Q: What is the starting design, and how does it sit on its target?

A: It is a 92-residue minibinder against a bacterial NifU C-terminal domain-containing protein, from the NIF system of iron-sulfur cluster assembly. All structures and binding effects here are computed rather than measured.

Q: The target sequence is: MCALFGDEPAGARSRRLKGDSVKERVQEVLETIRPALQADGGDIELVDVVDGVVKVRLVGACGGCPMSQLTLANGVERVLKQEIPEVVRVEPV

The starting binder is: MRIIIKNKDGIVAESEVDPDGGLNPLADKNGRPLMFMTYKMAREFIEELIKAEDKEKMVREFFKKRGFPEKLIEKAASVFKDGDYEIIIENN

Predicted starting complex, target first:
């Protein structure tokens, strides 16, 4: 049985320094948000963090209505900026 | 109308926290966000919290029904363990 291979650590030069701790912190904060979205039939997935730009995918009910998607992205951005000063903005993909 | 739930350390939850983002925090006893609720969920949470005699039990059951991680549930319930809290209703 092949367990989980969360491994694509190729070419991890500068991005593996403190940059990984920012992405880890972003993921941690998102985990405090995800249960509420999942309970309402949606979800949010972290896609990437590049130069303080947090790219997320809004799934399900959260991604179906343009106004709800914009509103949620703004709320997530506000939360992340409060918790993680390095965050510049949040972009839904 | 705005409903605010406070304890001695600050605001724990409120009904109109984030009209722009739709995320309402549930804070710990130090005022730091433990978890977030959607706007709808926060409204339901506050309504049930007001009616419940055993707040800690209600909080635990509320989030358990909704599939929240047990780690977060226990932290949220602990906020209501010993603390008195105030329900503040603001009408404009």
């Amino acid at each position: 049985m092949c367990a989980l291979f969360g491994d694509e650590p190729a070419g991890a030069r500068s991005r593996r320094l403190k940059g990984d701790s920012v992405k880890e912190r972003v993921q941690e904060v998102l985990e405090t948000i995800r249960p509420a979205l999942q309970a309402d039939g949606g979800d949010i997935e972290l896609v990437d963090v590049v130069d303080g730009v947090v790219k997320v995918r809004l799934v399900g009910a959260c991604g179906g209505c343009p106004m709800s998607q914009l509103t949620l992205a703004n709320g997530v951005e506000r939360v992340l900026k409060q918790e993680i000063p390095e965050v510049v903005r949040v972009e839904p993909v | 109308m705005r409903i605010i739930i406070k304890n001695k350390d600050g605001i724990v939850a409120e009904s109109e926290v984030d009209p722009d983002g739709g995320l309402n925090p549930l804070a710990d006893k130090n005022g730091r966000p433990l978890m977030f609720m959607t706007y709808k969920m926060a409204r339901e949470f506050i309504e049930e919290l007001i009616k419940a005699e055993d707040k800690e039990k209600m909080v635990r059951e509320f989030f358990k029904k909704r599939g929240f991680p047990e780690k977060l549930i226990e932290k949220a319930a602990s906020v209501f363990k010993d603390g008195d809290y105030e329900i503040i209703i603001e009408n404009n």

Which residues meet?

A: Binder Leu23 lies against target Ile33, Leu72, Gly75 and Val76, and binder Phe36 against target Thr32, Ile33 and Val79. Binder Phe68 covers target Pro35 and Ala36, while binder Pro69, Met41 and Arg66 meet target Pro35, Ala36 and Ala39, respectively. Binder Thr38 hydrogen-bonds to target Asp40, and binder Asp18 forms a salt bridge with target Arg78. Each step mutates the running best, initially this design.

Q: Is the interaction with the target likely to be reinforced by Pro19Met+Pro69Glu?

A: No, it is likely undermined. Of these binder loop prolines, Pro19 only grazes target Thr71, whereas Pro69 rests on target Pro35. The variant has no reliable pose, so its contacts are unknown. A charged glutamate may suit that nonpolar ring poorly, but this step cannot separate the mutations.

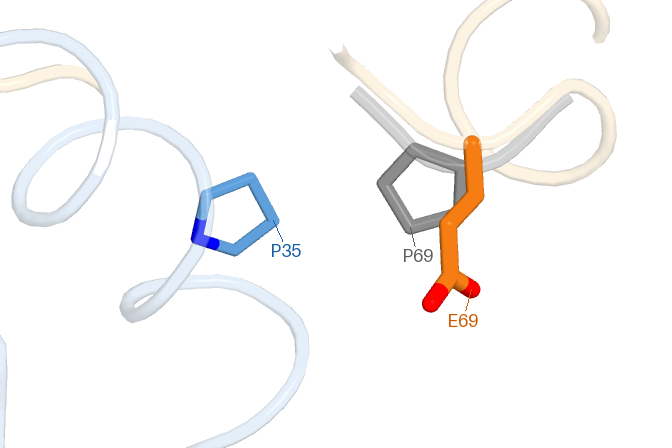
Pro69Glu is overlaid on the earlier pose near target Pro35, with the old side chain gray, the new one orange and target residues blue. Dashes in these pictures mark polar contacts in a single prediction; the text counts only contacts that most of the models share.

Q: Does the Phe68Gly variant outperform the running best at binding?

A: No, it is predicted to underperform, and cannot be placed with confidence. Glycine removes the ring that covers target Pro35 and Ala36 and makes the binder loop more flexible. Either effect could be costly.

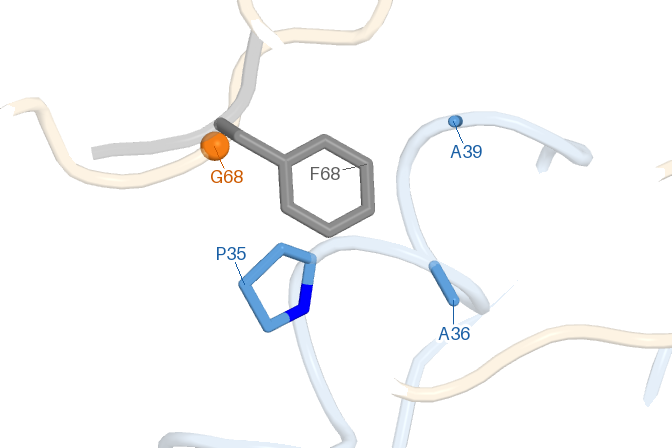
Phe68Gly is overlaid on the earlier pose beside target Pro35, Ala36 and Ala39.

Q: How would you describe the impact of Phe36Tyr on binding?

A: Negligible, most likely. On this binder strand, tyrosine meets target Thr32, Ile33 and Val79 just as phenylalanine does. The shared ring apparently does the work, and the hydroxyl is merely tolerated. The starting design remains the running best.

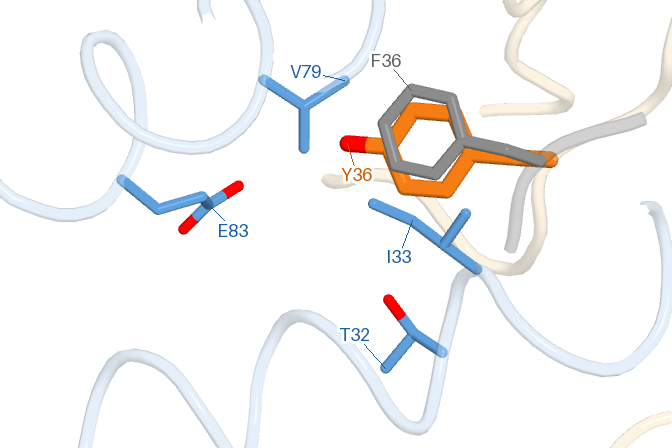
Phe36Tyr is shown with target Thr32, Ile33, Val79 and Glu83.

Q: Label Asp18Thr+Phe68Pro as a gain, a loss or neutral for binding.

A: A predicted loss, with no dependable pose. Threonine lacks the charge that pairs binder Asp18 with target Arg78, and proline lacks the broad ring that covers target Pro35 and Ala36. Given the glycine result, losing Phe68 could be enough, though both mutations may contribute.

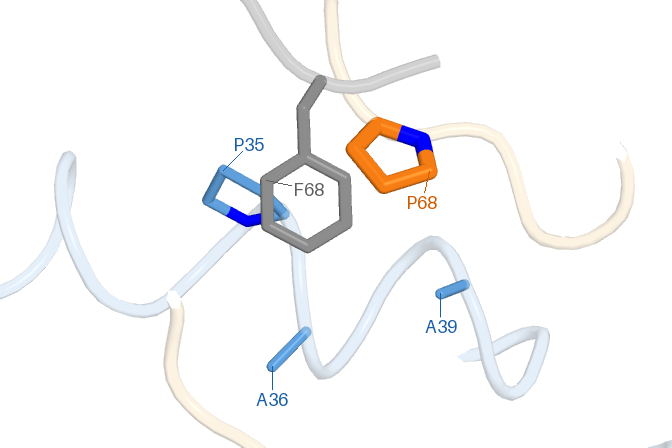
Phe68Pro is shown near target Pro35, Ala36 and Ala39.

Q: True or false: Gly21Asn+Gly22Leu would outperform the running best in binding the target.

A: False, the two are expected to tie. Both binder loop glycines skim the target around Thr71. Asn21 brushes target Arg78 instead, and Leu22 settles against target Leu72. The binder's own Leu72 gains contact with target Pro35, but binder Thr38 loses its hydrogen bond to target Asp40. These changes may cancel, and neither mutation is kept.

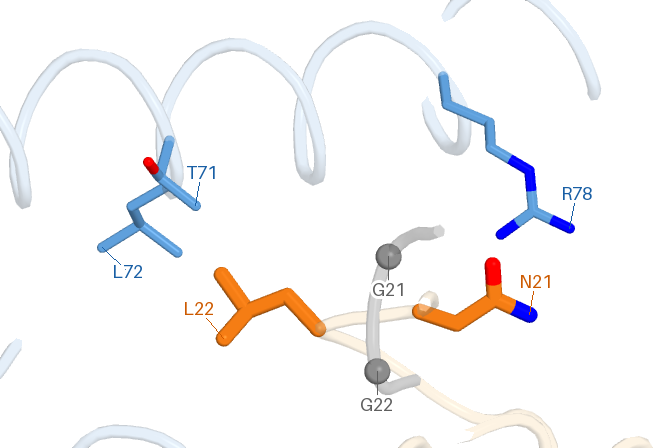
Gly21Asn+Gly22Leu is shown with target Thr71, Leu72 and Arg78, the old binder overlaid on the new pose.

Q: Classify Gly21Lys as affinity-enhancing, affinity-reducing or neutral.

A: Affinity-enhancing, by prediction. Glycine only skims target Thr71, Asn74 and Gly75, whereas Lys21 makes a backbone hydrogen bond with target Arg78. Lysine and arginine are both positive, so the benefit presumably comes from how the loop sits rather than from attraction between them. This becomes the running best.

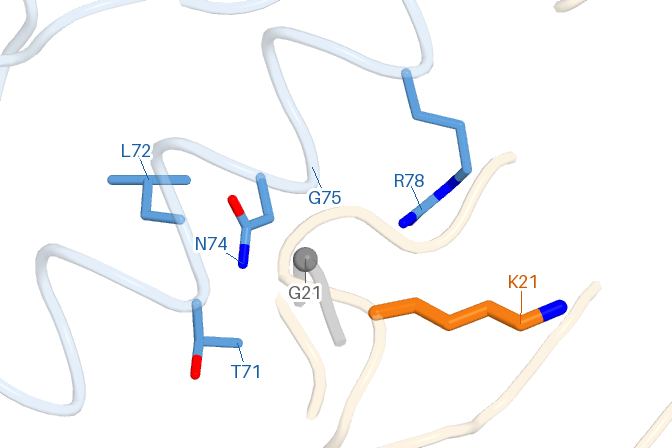
Gly21Lys is shown with target Thr71, Leu72, Asn74, Gly75 and Arg78.

Q: Is Met41Leu likely to reinforce the interaction?

A: No, it likely leaves it as is. From the binder's first helix, either side chain reaches target Ala36, whose small methyl group seems to accept both nonpolar partners. Binder Leu23 loses contact with target Leu72 at no evident cost. Met41 stays.

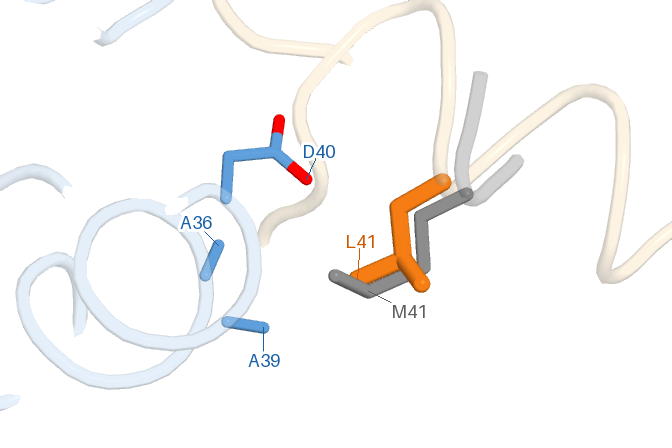
Met41Leu is shown with target Ala36, Ala39 and Asp40.

Q: Does Pro25Ile+Asn91Pro outperform the running best?

A: Yes, it is predicted to bind far better, and both mutations carry forward. Binder Pro25, in a strand, has no lasting target contact, and Ile25 only brushes target Arg78, Val79 and Gln82. Loop position 91 has no stable contact before or after.

The larger changes lie elsewhere. Binder Glu16 gains a salt bridge with target Arg78, and binder Leu23 sits against target Gly75 and gains a backbone hydrogen bond with Arg78, while binder Lys21 loses its own. Isoleucine suits strands better than proline and may let this segment settle differently, but neither mutation is tested alone.

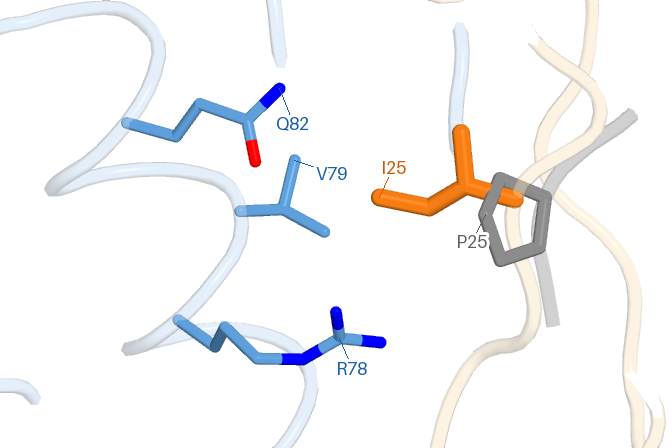
Pro25Ile is shown with target Arg78, Val79 and Gln82.

Q: What impact does Glu16Ser+Phe68Tyr have on binding?

A: Strongly negative, most likely. Short, uncharged serine gives up the binder strand's salt bridge with target Arg78, and binder Lys21 regaining its backbone bond there does not compensate. Tyr68 still covers target Pro35 and Ala36. The lost charge pair is the visible suspect, although the added hydroxyl may also hurt.

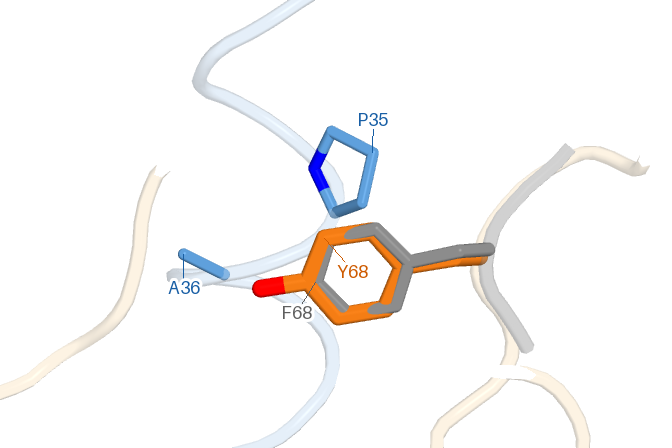
Phe68Tyr is shown with target Pro35 and Ala36.

Q: Is Phe36Tyr+Phe68Asn a gain, a loss or neutral?

A: A computed loss in binding. Binder Tyr36 keeps the ring's contacts and adds a hydrogen bond to target Glu83, and binder Arg66 presses against target Ala39. However, small, polar Asn68 leaves target Ala36 and only grazes Pro35, which binder Pro69 also releases. Since Phe36Tyr alone is neutral in the starting design, asparagine is the likelier cause.

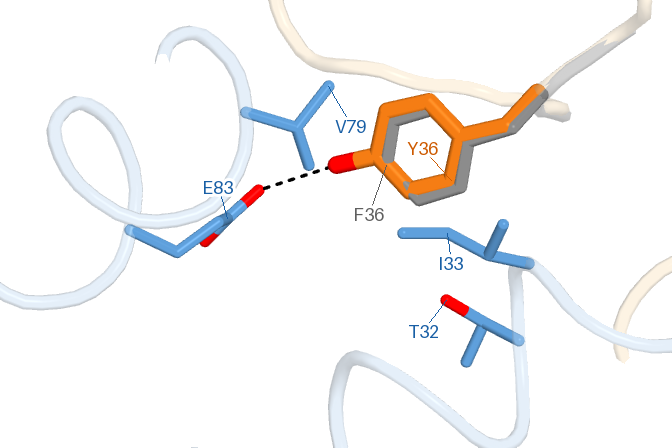
Phe36Tyr is shown with target Thr32, Ile33, Val79 and Glu83.

Q: True or false: Arg66Lys would bind better than the running best.

A: False, the prediction is a tie. In the running best, this arginine on the binder's second helix has only glancing contact with target Ala39, as does the lysine. Exchanging long, positive side chains at the margin seems to matter little, and Arg66 stays.

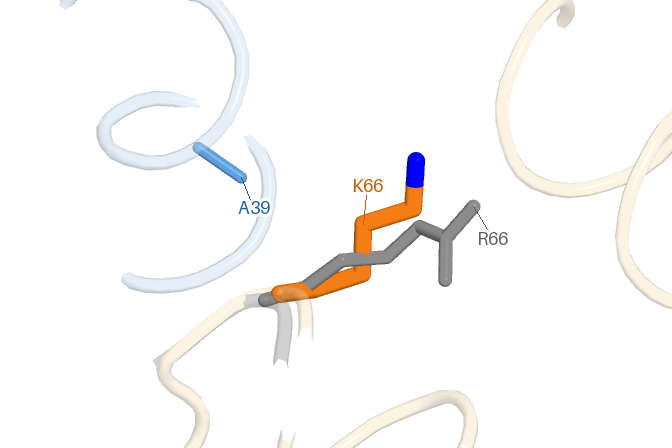
Arg66Lys is shown beside target Ala39.

Q: Does the binder mutation Leu72Phe enhance affinity, reduce it or leave it unchanged?

A: It is predicted to reduce it. Leucine, on the binder's third helix, rests against target Thr32, and so does phenylalanine, so the contacts do not explain the drop. The larger, stiffer ring may fit less comfortably.

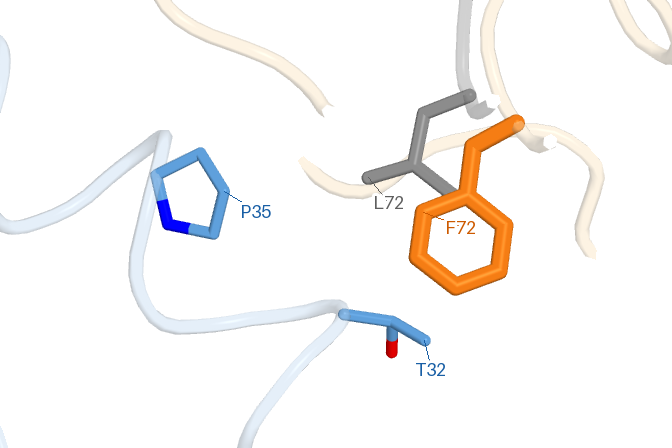
Binder Leu72Phe is shown with target Thr32 and Pro35.

Q: Is the interaction likely to be reinforced by Asp20Val+Lys21Met?

A: No, it is likely undermined severely. Binder Lys21 lies along target Arg78 despite their like charges, and methionine keeps that contact without the repulsion. Loop position 20 only grazes target Thr71 with either residue. The contacts thus leave the loss unexplained, though replacing charged residues with greasy ones might disturb the loop.

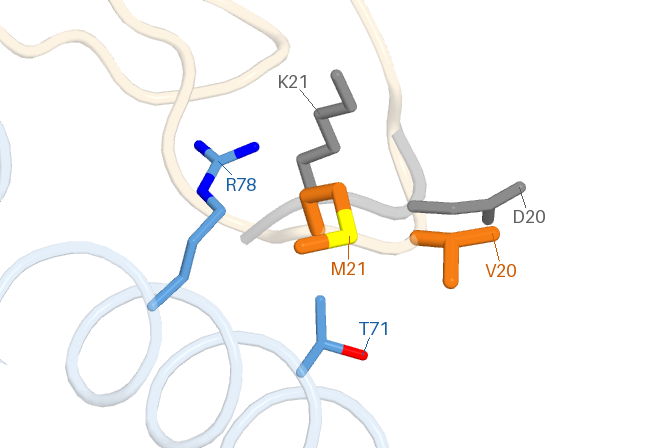
Asp20Val+Lys21Met is shown with target Thr71 and Arg78.

Q: Does Lys21Gln+Leu23Met outperform the running best at binding?

A: No, it is expected to underperform. Binder Gln21 removes the like charge and hydrogen-bonds to target Arg78, which looks favorable. Binder Met23 keeps leucine's backbone bond with Arg78 and its contacts with target Ile33, Leu72, Gly75 and Val79, but loses Val76. Flexible methionine may fill this patch less well, or losing lysine may be the cost.

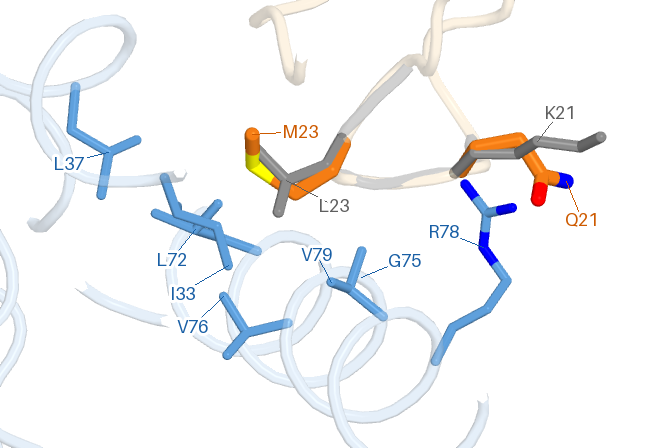
Lys21Gln+Leu23Met is shown with target Ile33, Leu37, Leu72, Gly75, Val76, Arg78 and Val79.

Q: How would you describe the impact of Leu23Ile+Asp54Asn?

A: Positive for binding, most likely, and the pair joins the running best. Binder Ile23 gives up target Ile33 but keeps Leu72, Gly75, Val76, Val79 and the backbone bond with Arg78. Its branching near the backbone may steady the loop. Binder position 54 has no lasting target contact either way, making isoleucine the more plausible contributor, though it is not tested alone.

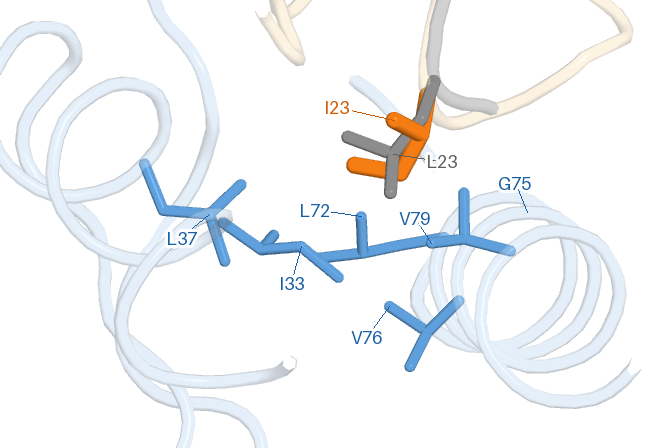
Leu23Ile is shown with target Ile33, Leu37, Leu72, Gly75, Val76 and Val79.

Q: Label Phe68Trp+Leu72Ile as a gain, a loss or neutral.

A: A large predicted loss in binding. Binder Trp68 still covers target Pro35 and Ala36, but neighboring Pro69 loses its contact with Pro35, and binder Ile72 scarcely reaches target Thr32. Tryptophan's bulk may displace the loop, and isoleucine may suit the helix less well than leucine. Their shares cannot be separated.

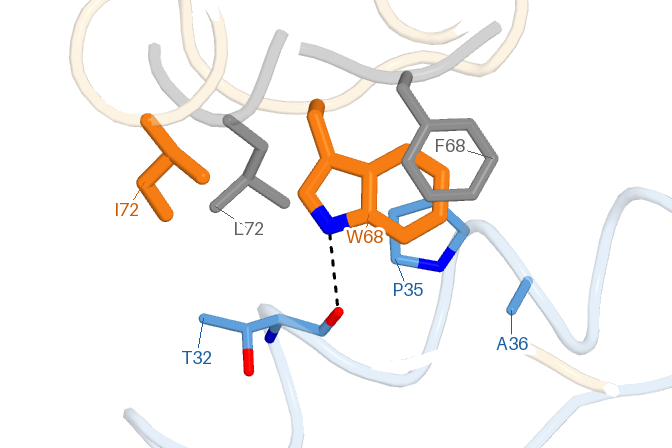
Phe68Trp+Leu72Ile is shown with target Thr32, Pro35 and Ala36.

Q: True or false: Pro19Met alone would outperform the running best.

A: False, they are predicted to tie, and Pro19 stays. Either residue in this binder loop only brushes target Thr71. That points to Pro69Glu as the harmful mutation in the first step, although the surrounding design now differs.

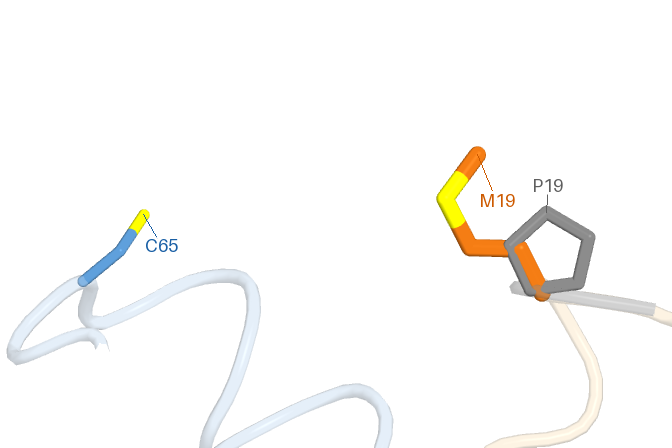
Pro19Met is shown with target Cys65.

Q: Classify Lys40Ala by its effect on affinity.

A: Neutral, by prediction. Lys40, on the binder's first helix, makes only slight contact with target Asp40, and alanine loses even that. The opposite charges form no steady salt bridge, so there is apparently little to lose. The mutation is not kept.

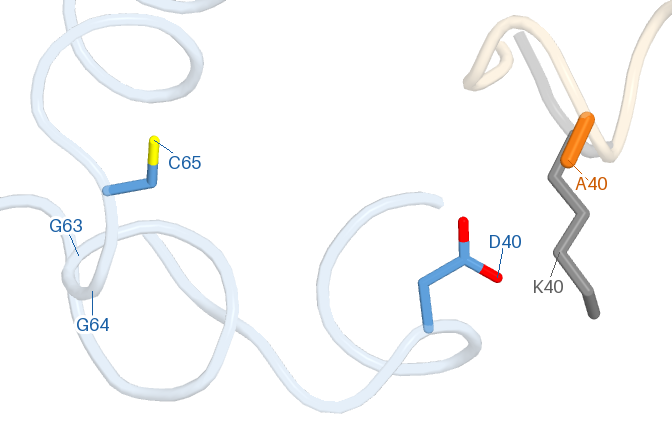
Lys40Ala is shown with target Asp40, Gly63, Gly64 and Cys65.

Q: Which design comes out best overall?

A: The one carrying Gly21Lys+Leu23Ile+Pro25Ile+Asp54Asn+Asn91Pro. It has a confidently modelled interface and is predicted to bind far better than the start.

Its sequence is: MRIIIKNKDGIVAESEVDPDKGINILADKNGRPLMFMTYKMAREFIEELIKAENKEKMVREFFKKRGFPEKLIEKAASVFKDGDYEIIIEPN

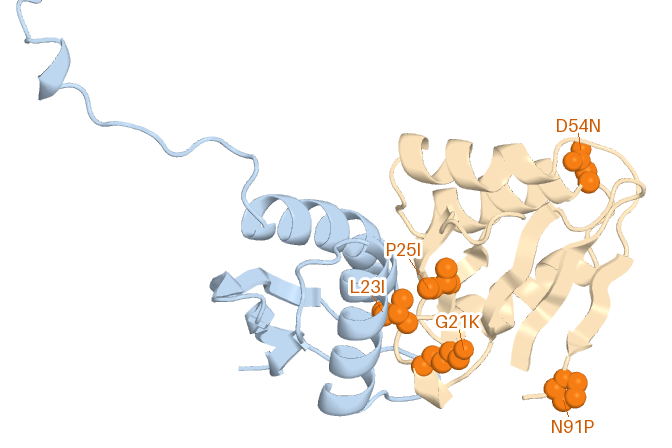
The final complex shows the target in pale blue, the binder in pale orange and the side chains that differ from the start as orange spheres.

Q: What does this target want from a binder?

A: The predictions favor nonpolar side chains fitted to its helices, with polar anchors alongside. At binder position 23, that means a branched aliphatic residue against target Leu72, Gly75, Val76 and Val79. Position 36 takes phenylalanine or tyrosine over target Thr32, Ile33 and Val79. Phe68 and Pro69 cover the target's Pro35 and Ala36 patch, with methionine or leucine at 41 beside them, and binder Leu72 meets target Thr32.

Target Arg78 is best served by binder Glu16, a backbone hydrogen bond from position 23 and, despite its charge, Lys21. Binder Thr38 hydrogen-bonds to target Asp40. Ile25 with Pro91 brings a large predicted gain with little direct contact, so residues that may shape the binder deserve attention too.

The predictions argue against glycine at binder position 68 and phenylalanine at 72. Every other replacement of Phe68 also fares worse, as do variants giving up Glu16, Lys21 or Pro69, though always with a second mutation present. The substitutions tried singly at the marginal positions 19, 40 and 66 make little difference to predicted binding.